The target was a NIPSNAP family protein from Micrococcales: MTSELRTYTATPGKMDALMARFRDHTINLFIEHNMKSLGYWTPVGSPEVLIYLLEHDGDPKANWAAFGTDQRWIDTKAASETEGSLTAKIEAVLLEATDLYPLAEAK

The starting antibody Fv, numbered sequentially along each chain, was: VH: QVQLQESGPGLVKPSETLSLTCAVSGYSISSLYSWGWIRQPPGKGLEWIGSIIYDGDTNYNPSLKSRVTISVDTSKNQFSLKLSSVTAADTAVYYCAGGENLYYYFDNWGQGTLVTVSS VL: QSVLTQPPSVSAAPGQKVTISCSGSSSNIGFYDVSWYQQLPGTAPKLLIYDSNKRASGIPDRFSGSKSGTSATLGITGLQTGDEADYYCGTGALGERIVFGGGTKLEIK

All structures and binding outcomes here were predicted by computation, and none was measured.

## Mutant 1

The edits were heavy Gly56His and light Leu94Asp. The glycine had grazed target Gly68, and the leucine had rested against target Pro12. The mutant was predicted to grip the target less firmly than the starting design, which remained the current lead. It had no reliable pose. One possible cost was placing a charge against the nonpolar proline ring.

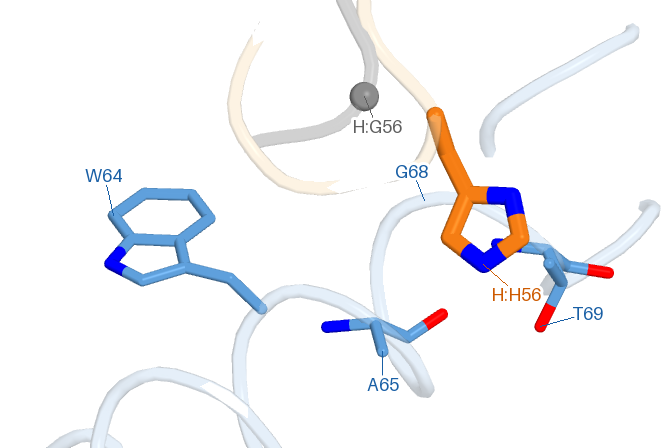
Heavy Gly56His overlaid on the earlier pose, with the old residue gray, the new one orange, and target Trp64, Ala65, Gly68 and Thr69 blue. The close-ups each come from a single predicted structure, whose polar contacts are dashed; the discussion ignores those that don't recur across predictions.

## Mutant 2

Heavy Ser31Asp, Tyr33Arg, Leu102Ala and Tyr104Gly came together. Heavy Ser31 had brushed target Lys61, heavy Tyr33 had no stable contact, and heavy Leu102 lay against target Ile90 and Glu91. Heavy Tyr104 had leaned on target Lys89 and hydrogen-bonded to the backbone of target Ala88 and Ile90.

Relative to the current lead, predicted affinity was neither raised nor lowered, and the edits were dropped. Heavy positions 102 and 104 lost their contacts, but heavy Asp31 formed a salt bridge with target Lys61, and heavy Tyr103 spread onto target Lys89 and Ile90. These gains may have offset the losses.

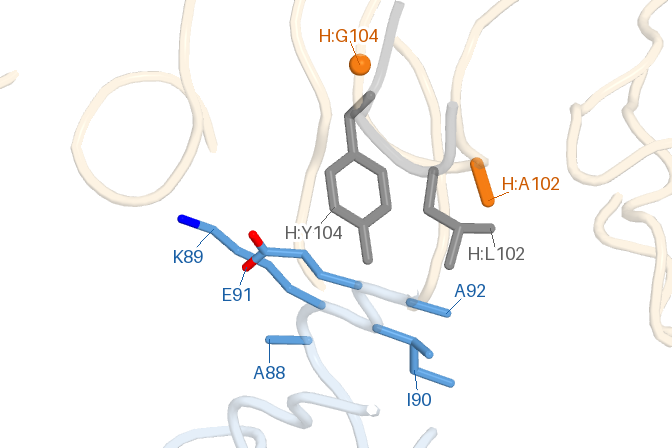
Heavy Tyr104Gly and Leu102Ala beside target Ala88 through Ala92.

## Mutant 3

Of the residues replaced in heavy Gly56Trp, Gly99Ile and Asn101Ser, only Gly56 had reached the target, just touching its Gly68. Introducing the edits brought a decline in predicted binding, and they were discarded. The pose was too uncertain to assign blame, although replacing either glycine with a bulky residue could have strained a loop.

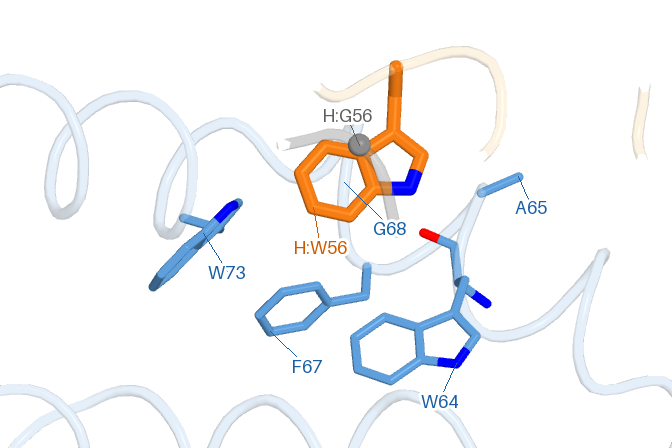
Heavy Gly56Trp with target Trp64, Ala65, Phe67, Gly68 and Trp73.

## Mutant 4

Heavy Tyr103Arg replaced a ring that lay on target Glu91. Light Tyr32Trp replaced one that covered target Ala88 and Lys89 and hydrogen-bonded to that alanine's backbone. With the current lead as the baseline, the pair lowered predicted affinity and was not kept. No dependable pose emerged. Tryptophan lacks tyrosine's hydroxyl, so the backbone bond may have been lost.

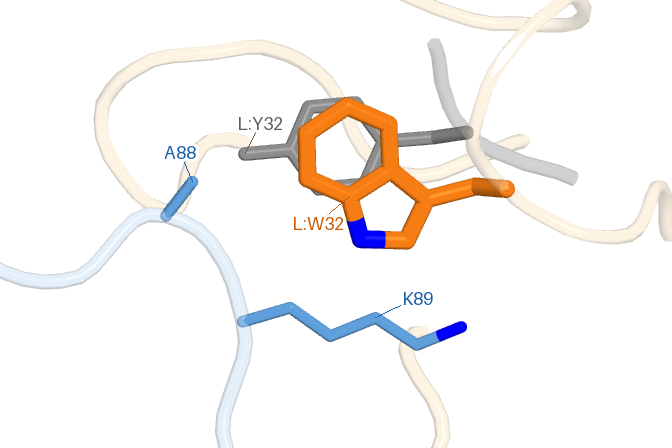
Light Tyr32Trp beside target Ala88 and Lys89.

## Mutant 5

The edits were heavy Ile53Leu, heavy Leu102Glu and light Tyr32Glu. The isoleucine had no lasting contact, while the leucine and tyrosine together covered the target strand from Ala88 to Glu91. The mutant was modelled as a compromised binder and set aside. It could not be placed with confidence, but burying carboxylates along this strand, one near target Glu91, was plausibly unfavorable.

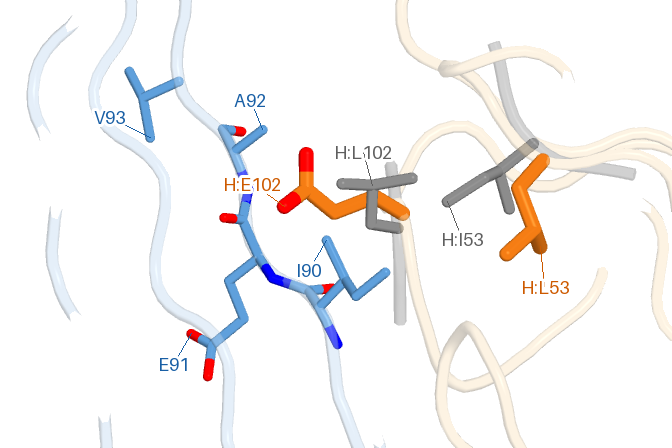
Heavy Leu102Glu and Ile53Leu overlaid on the earlier pose, with target Ile90 through Val93.

## Mutant 6

Heavy Tyr33Phe and Ile53His changed residues without stable contacts, and heavy Gly56Trp changed the glycine that grazed target Gly68. The prediction read as a large gain in affinity, and this mutant became the current lead.

Heavy Trp56 lay along a target helix, over Trp64, Ala65, Gly68 and Thr69. Heavy Tyr54 gained packing against target Lys61, and backbone hydrogen bonds linked heavy Ser30 to target Lys61 and heavy Thr58 to target Lys77. Heavy Leu102 left target Ile90. The helix's small alanine and glycine probably left room for a broad indole. However, the same tryptophan was in mutant 3, so the accompanying edits mattered, even though heavy Phe33 only skimmed the target and heavy His53 made no lasting contact.

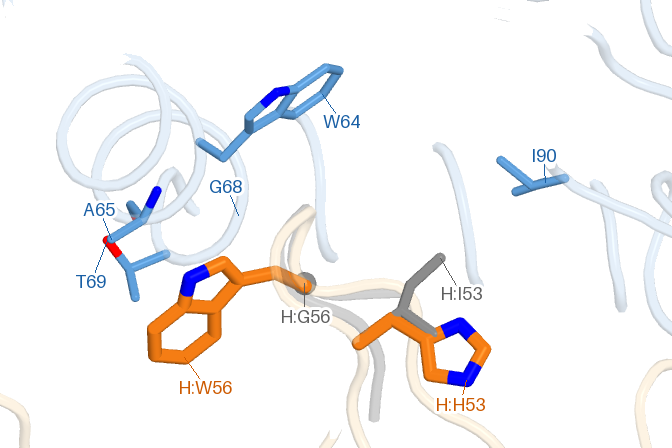
Heavy Gly56Trp and Ile53His with target Trp64, Ala65, Gly68, Thr69 and Ile90.

## Mutant 7

Heavy Tyr103Leu was paired with light Leu94Tyr. The old residues had brushed target Glu91 and rested on target Pro12, respectively. The mutant was predicted to grip about as firmly as the current lead and was not adopted. Light Tyr94 reached target Pro12 and Ala88, while heavy Leu103 made no stable contact and light Phe31 lost its backbone hydrogen bond to target Lys89. The changes may have cancelled out.

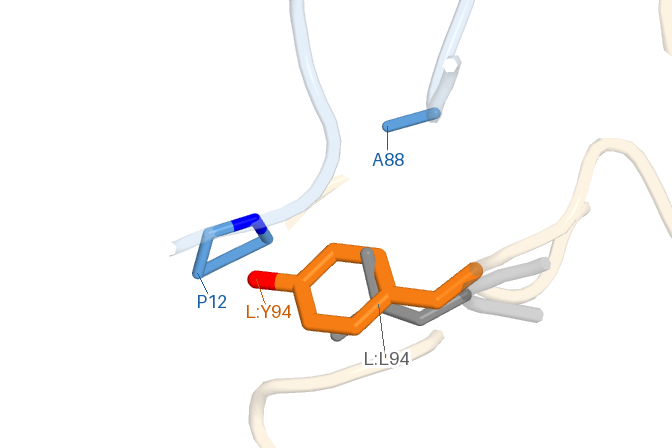
Light Leu94Tyr beside target Pro12 and Ala88.

## Mutant 8

The edits were heavy Tyr54Gln, Asp55Tyr and Tyr104Leu. Heavy Tyr54 had hydrogen-bonded to target Glu4 and packed against target Lys61 and Trp64. Heavy Asp55 had touched that tryptophan and formed a salt bridge with target Arg6, while heavy Tyr104 engaged target Lys89 and the Ile90 backbone. Predicted affinity was greatly lowered relative to the current lead, which was retained. No trustworthy pose was found. Removing the salt bridge's charge and both hydroxyl-bearing rings was a likely cause.

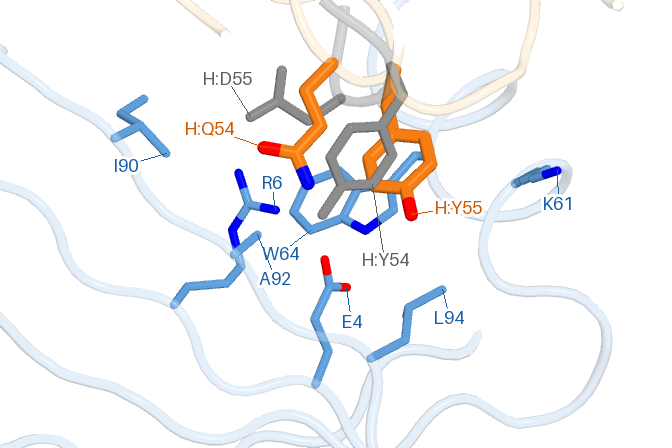
Heavy Asp55Tyr and Tyr54Gln near target Glu4, Arg6, Lys61 and Trp64.

## Mutant 9

Heavy Asp55Trp, Trp56Ser and Leu102Met came with light Glu96Met. The heavy residues had engaged target Arg6 and Trp64, the target helix, and target Glu91 and Ala92, respectively. The light glutamate had no regular partner. Introducing these edits brought a steep decline in predicted binding, and none was kept.

Heavy Trp55 touched target Trp64 but could not replace the salt bridge. Heavy Ser56 and Met102 were disengaged, and heavy Tyr54 lost target Glu4 and Trp64. These losses apparently outweighed new packing by light Met96 on target Ser85, Thr87 and Ala88.

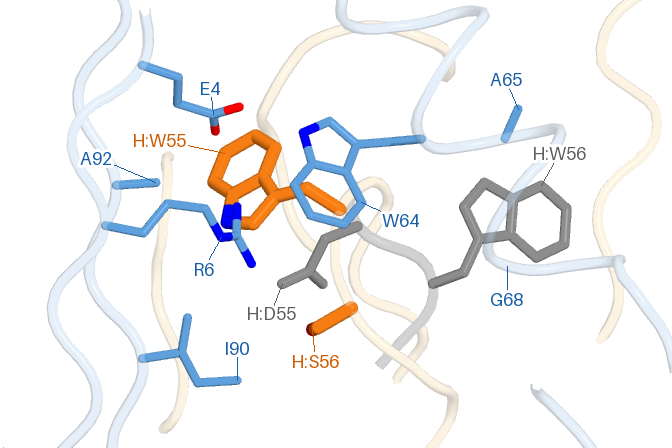
Heavy Asp55Trp and Trp56Ser near target Glu4, Arg6, Trp64, Ala65 and Gly68.

## Mutant 10

Heavy Tyr54Asp and Trp56Ile replaced the rings that met target Glu4 and the helix. Heavy Tyr103Lys replaced a residue that grazed target Glu91, and light Glu96Thr one without stable contact. Against the current lead, the set sharply lowered computed affinity and was rejected.

Heavy Asp54 took over the salt bridge to target Arg6 from heavy Asp55, and heavy Ile56 met target Trp64, Phe67 and Trp73. The extra acid seemingly just exchanged one salt bridge for another while aromatic packing was lost.

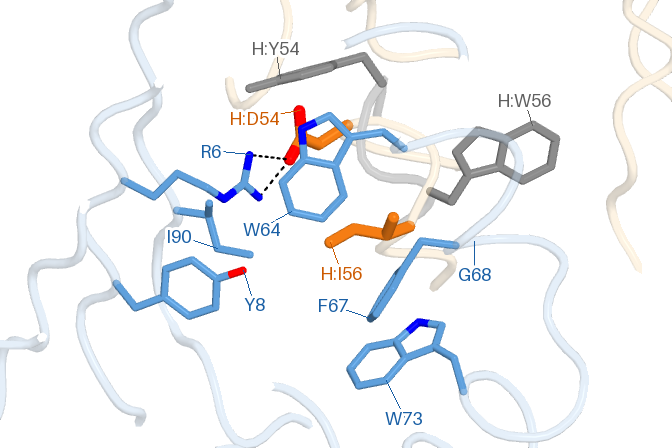
Heavy Trp56Ile and Tyr54Asp near target Arg6, Trp64, Phe67 and Trp73.

## Mutant 11

Heavy Tyr54Glu, Asp55Phe and Asp57Trp were combined with light Glu96Ser. The tyrosine had engaged target Glu4, Lys61 and Trp64, the aspartates had paired with target Arg6 and Lys77, and the light glutamate had no lasting contact. The mutant was modelled as a severely compromised binder and dropped. Its pose was unresolved, but the edits removed both aspartate charges and may have put an acid near target Glu4.

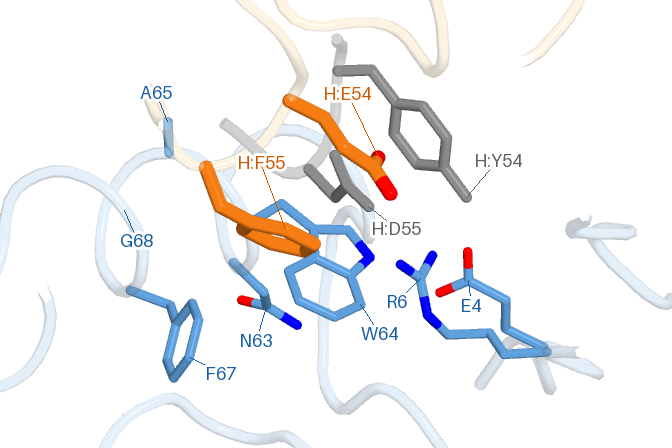
Heavy Asp55Phe and Tyr54Glu overlaid on the earlier pose, near target Glu4, Arg6 and Trp64.

## Mutant 12

Heavy Tyr54Thr removed the ring that met target Glu4, Lys61 and Trp64, and light Glu96Asn changed an unengaged residue. The prediction pointed to a loss in affinity, so the current lead stood.

The binder shifted, with heavy Thr54 only brushing target Trp64 and the backbone bonds from heavy Ser30 and Thr58 gone. Light Asn96 gained a hydrogen bond to target Ser85. Threonine was probably too short to do the tyrosine's work.

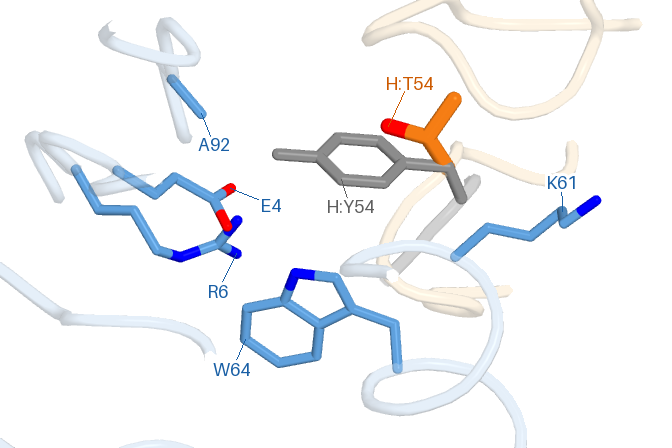
Heavy Tyr54Thr with target Glu4, Arg6, Lys61, Trp64 and Ala92.

## Mutant 13

Heavy Ile29Asp, Ser34Gly, Glu100Thr and Asn101Ser all changed residues with no persistent target contact. They yielded a binder predicted to grip more firmly, and it became the current lead.

The new residues made no stable contacts either. Heavy Ser30 lost its bond to target Lys61 and heavy Trp56 left target Gly68, so the contacts did not explain the gain. An effect on loop shape was possible.

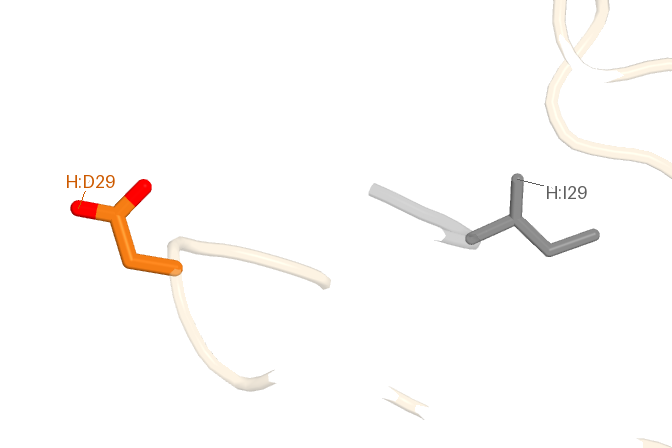
Heavy Ile29Asp, with the old binder overlaid on the new pose and no target residue close enough to draw.

## Mutant 14

The edits were heavy Tyr54Trp and Tyr104Gln with light Phe31Tyr and Tyr32Leu. Heavy Tyr54 had hydrogen-bonded to target Glu4 and touched target Lys61, Trp64 and Ala92. The other rings had gathered around target Ala88 and Lys89, each making a backbone hydrogen bond. Relative to the current lead, expected affinity was lowered, and the edits were discarded.

Heavy Trp54 packed broadly but lacked the bond to target Glu4. Heavy Gln104 and light Leu32 kept packing without bonding to target Ala88, while light Tyr31 left target Lys89 and bonded to the backbone of target Ala10. Packing apparently could not replace the original hydrogen bonds.

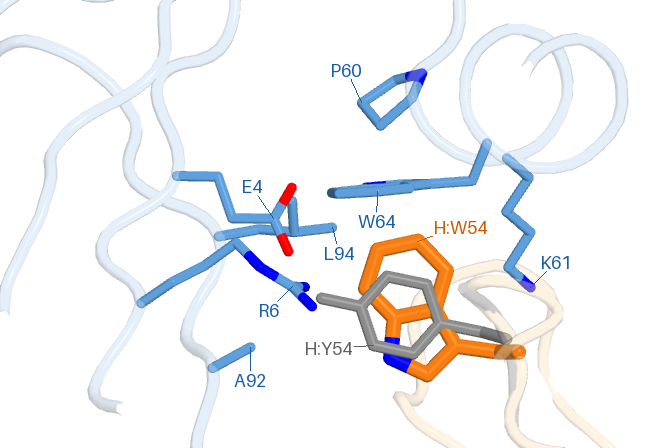
Heavy Tyr54Trp near target Glu4, Pro60, Lys61, Trp64 and Leu94.

## Mutant 15

Heavy Asp57Asn neutralized the salt-bridge partner of target Lys77, and heavy Tyr103Phe took the hydroxyl off a ring resting on target Ile90. Introducing them brought an improvement in predicted binding, and both were carried forward in the current lead.

Heavy Asn57 only skimmed target Lys77 and Ile90, and heavy Phe103 lay on target Glu91. Heavy Trp56 regained target Gly68, and light Glu96 settled against target Thr87 and Ala88. The salt bridge appeared dispensable, and the gain may have come from better overall seating, though neither edit was tested alone.

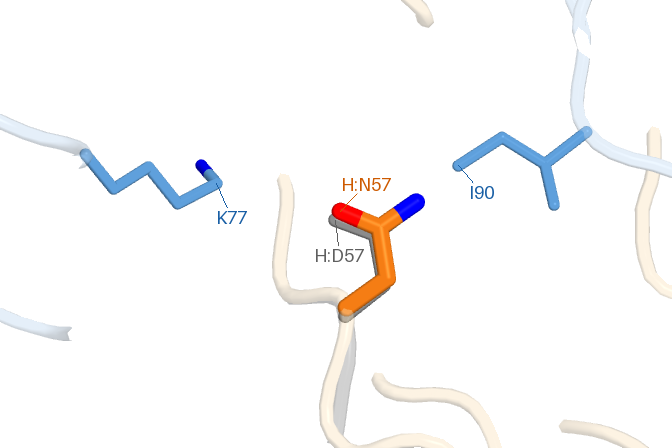
Heavy Asp57Asn beside target Lys77 and Ile90.

## Mutant 16

The edits were heavy Tyr27Asn, heavy Phe33His and light Gly95Glu. The tyrosine had no stable contact, the phenylalanine had grazed target Ala92, and the glycine had grazed target Ser85. Together they kept predicted affinity near that of the current lead, which stayed. Only light Glu95 made contact, at target Gly84, suggesting that these positions were peripheral.

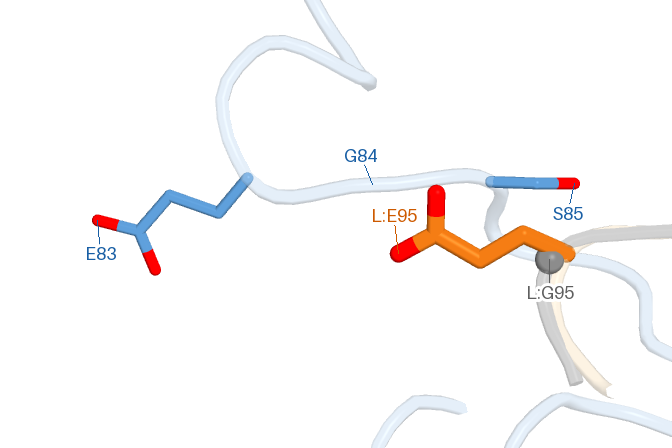
Light Gly95Glu beside target Glu83, Gly84 and Ser85.

## Mutant 17

Heavy Phe33Trp, Thr58Leu and Phe103Trp came with light Tyr32Lys. Heavy Phe33 and Thr58 had brushed target Ala92 and Lys77, respectively, and heavy Phe103 lay on target Glu91. Light Tyr32 had covered target Ala88 and Lys89, bonding to the backbone. The mutant was modelled as a much weaker binder and was not kept.

The pose moved. Heavy Trp33 met target Lys61 and Leu94, while heavy Leu102, heavy Trp103 and light Lys32 came off the target strand. The larger rings may have tilted the binder, and target Lys89 may have repelled the new lysine.

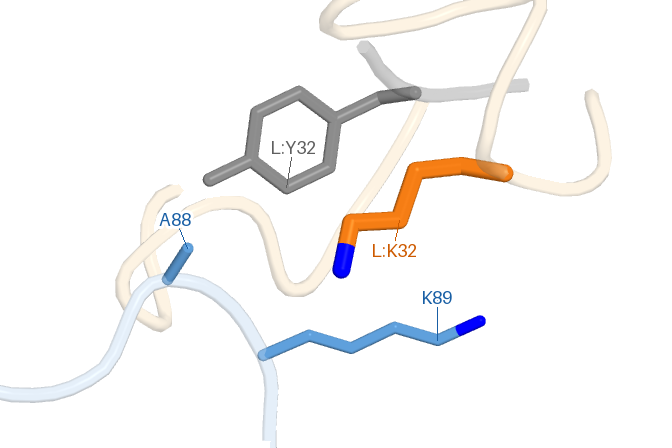
Light Tyr32Lys beside target Ala88 and Lys89.

## Mutant 18

Heavy Asp55Glu and Trp56Tyr altered the partners of target Arg6 and the helix. Light Phe31Val removed a ring spanning target Thr9, Pro12, Ala88 and Lys89, and light Gly95Trp enlarged a residue that brushed target Ser85. The prediction indicated a large loss in affinity, leaving the current lead in place. Without a credible pose the cause stayed open, although even the conservative heavy edits could have spoiled a close fit.

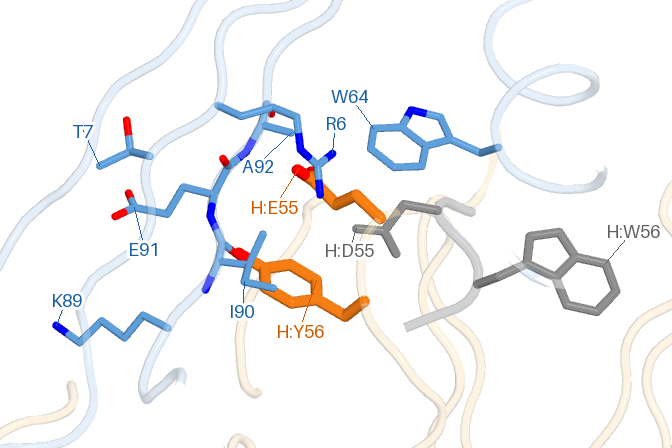
Heavy Asp55Glu and Trp56Tyr overlaid on the earlier pose, near target Arg6, Trp64 and Ile90.

## The final design and what the target favors

Mutant 15 was the best overall, with far better predicted binding than the start: VH: QVQLQESGPGLVKPSETLSLTCAVSGYSDSSLFGWGWIRQPPGKGLEWIGSIHYDWNTNYNPSLKSRVTISVDTSKNQFSLKLSSVTAADTAVYYCAGGTSLFYYFDNWGQGTLVTVSS VL: QSVLTQPPSVSAAPGQKVTISCSGSSSNIGFYDVSWYQQLPGTAPKLLIYDSNKRASGIPDRFSGSKSGTSATLGITGLQTGDEADYYCGTGALGERIVFGGGTKLEIK

It carried heavy Ile29Asp, Tyr33Phe, Ser34Gly, Ile53His, Gly56Trp, Asp57Asn, Glu100Thr, Asn101Ser and Tyr103Phe, with the light chain unchanged.

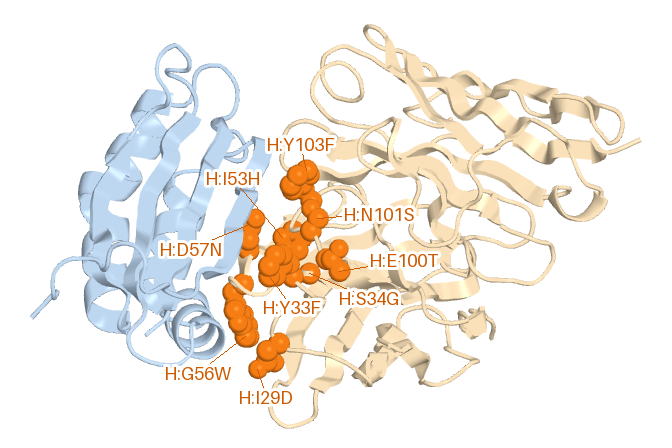
The final complex, with the target pale blue, the binder pale orange, and side chains that differ from the start as orange spheres.

The predictions favored a binder that held two patches. At the first, heavy Tyr54 offered a hydroxyl to target Glu4 and a ring to target Trp64, heavy Asp55 offered a short acid to target Arg6, and heavy Trp56 laid a broad aromatic face on the helix. Every mutant that replaced one of these residues fared worse, though always alongside other edits.

At the second, the target strand from Ala88 to Ala92, the predictions favored tyrosines at light 32 and heavy 104 for backbone hydrogen bonds, with nonpolar packing from heavy Leu102, heavy Phe103 and light Phe31. Nearby, light Leu94 covered target Pro12, and light Glu96 bonded to target Ser85 and Thr87. Heavy 102 and 104 could be trimmed in one mutant that gained contacts elsewhere, and heavy 57 needed no charge.

The predictions disfavored combinations that disturbed heavy Tyr54, Asp55 or Trp56, replaced light Tyr32, or put a charge at heavy 102, heavy 103 or light 94.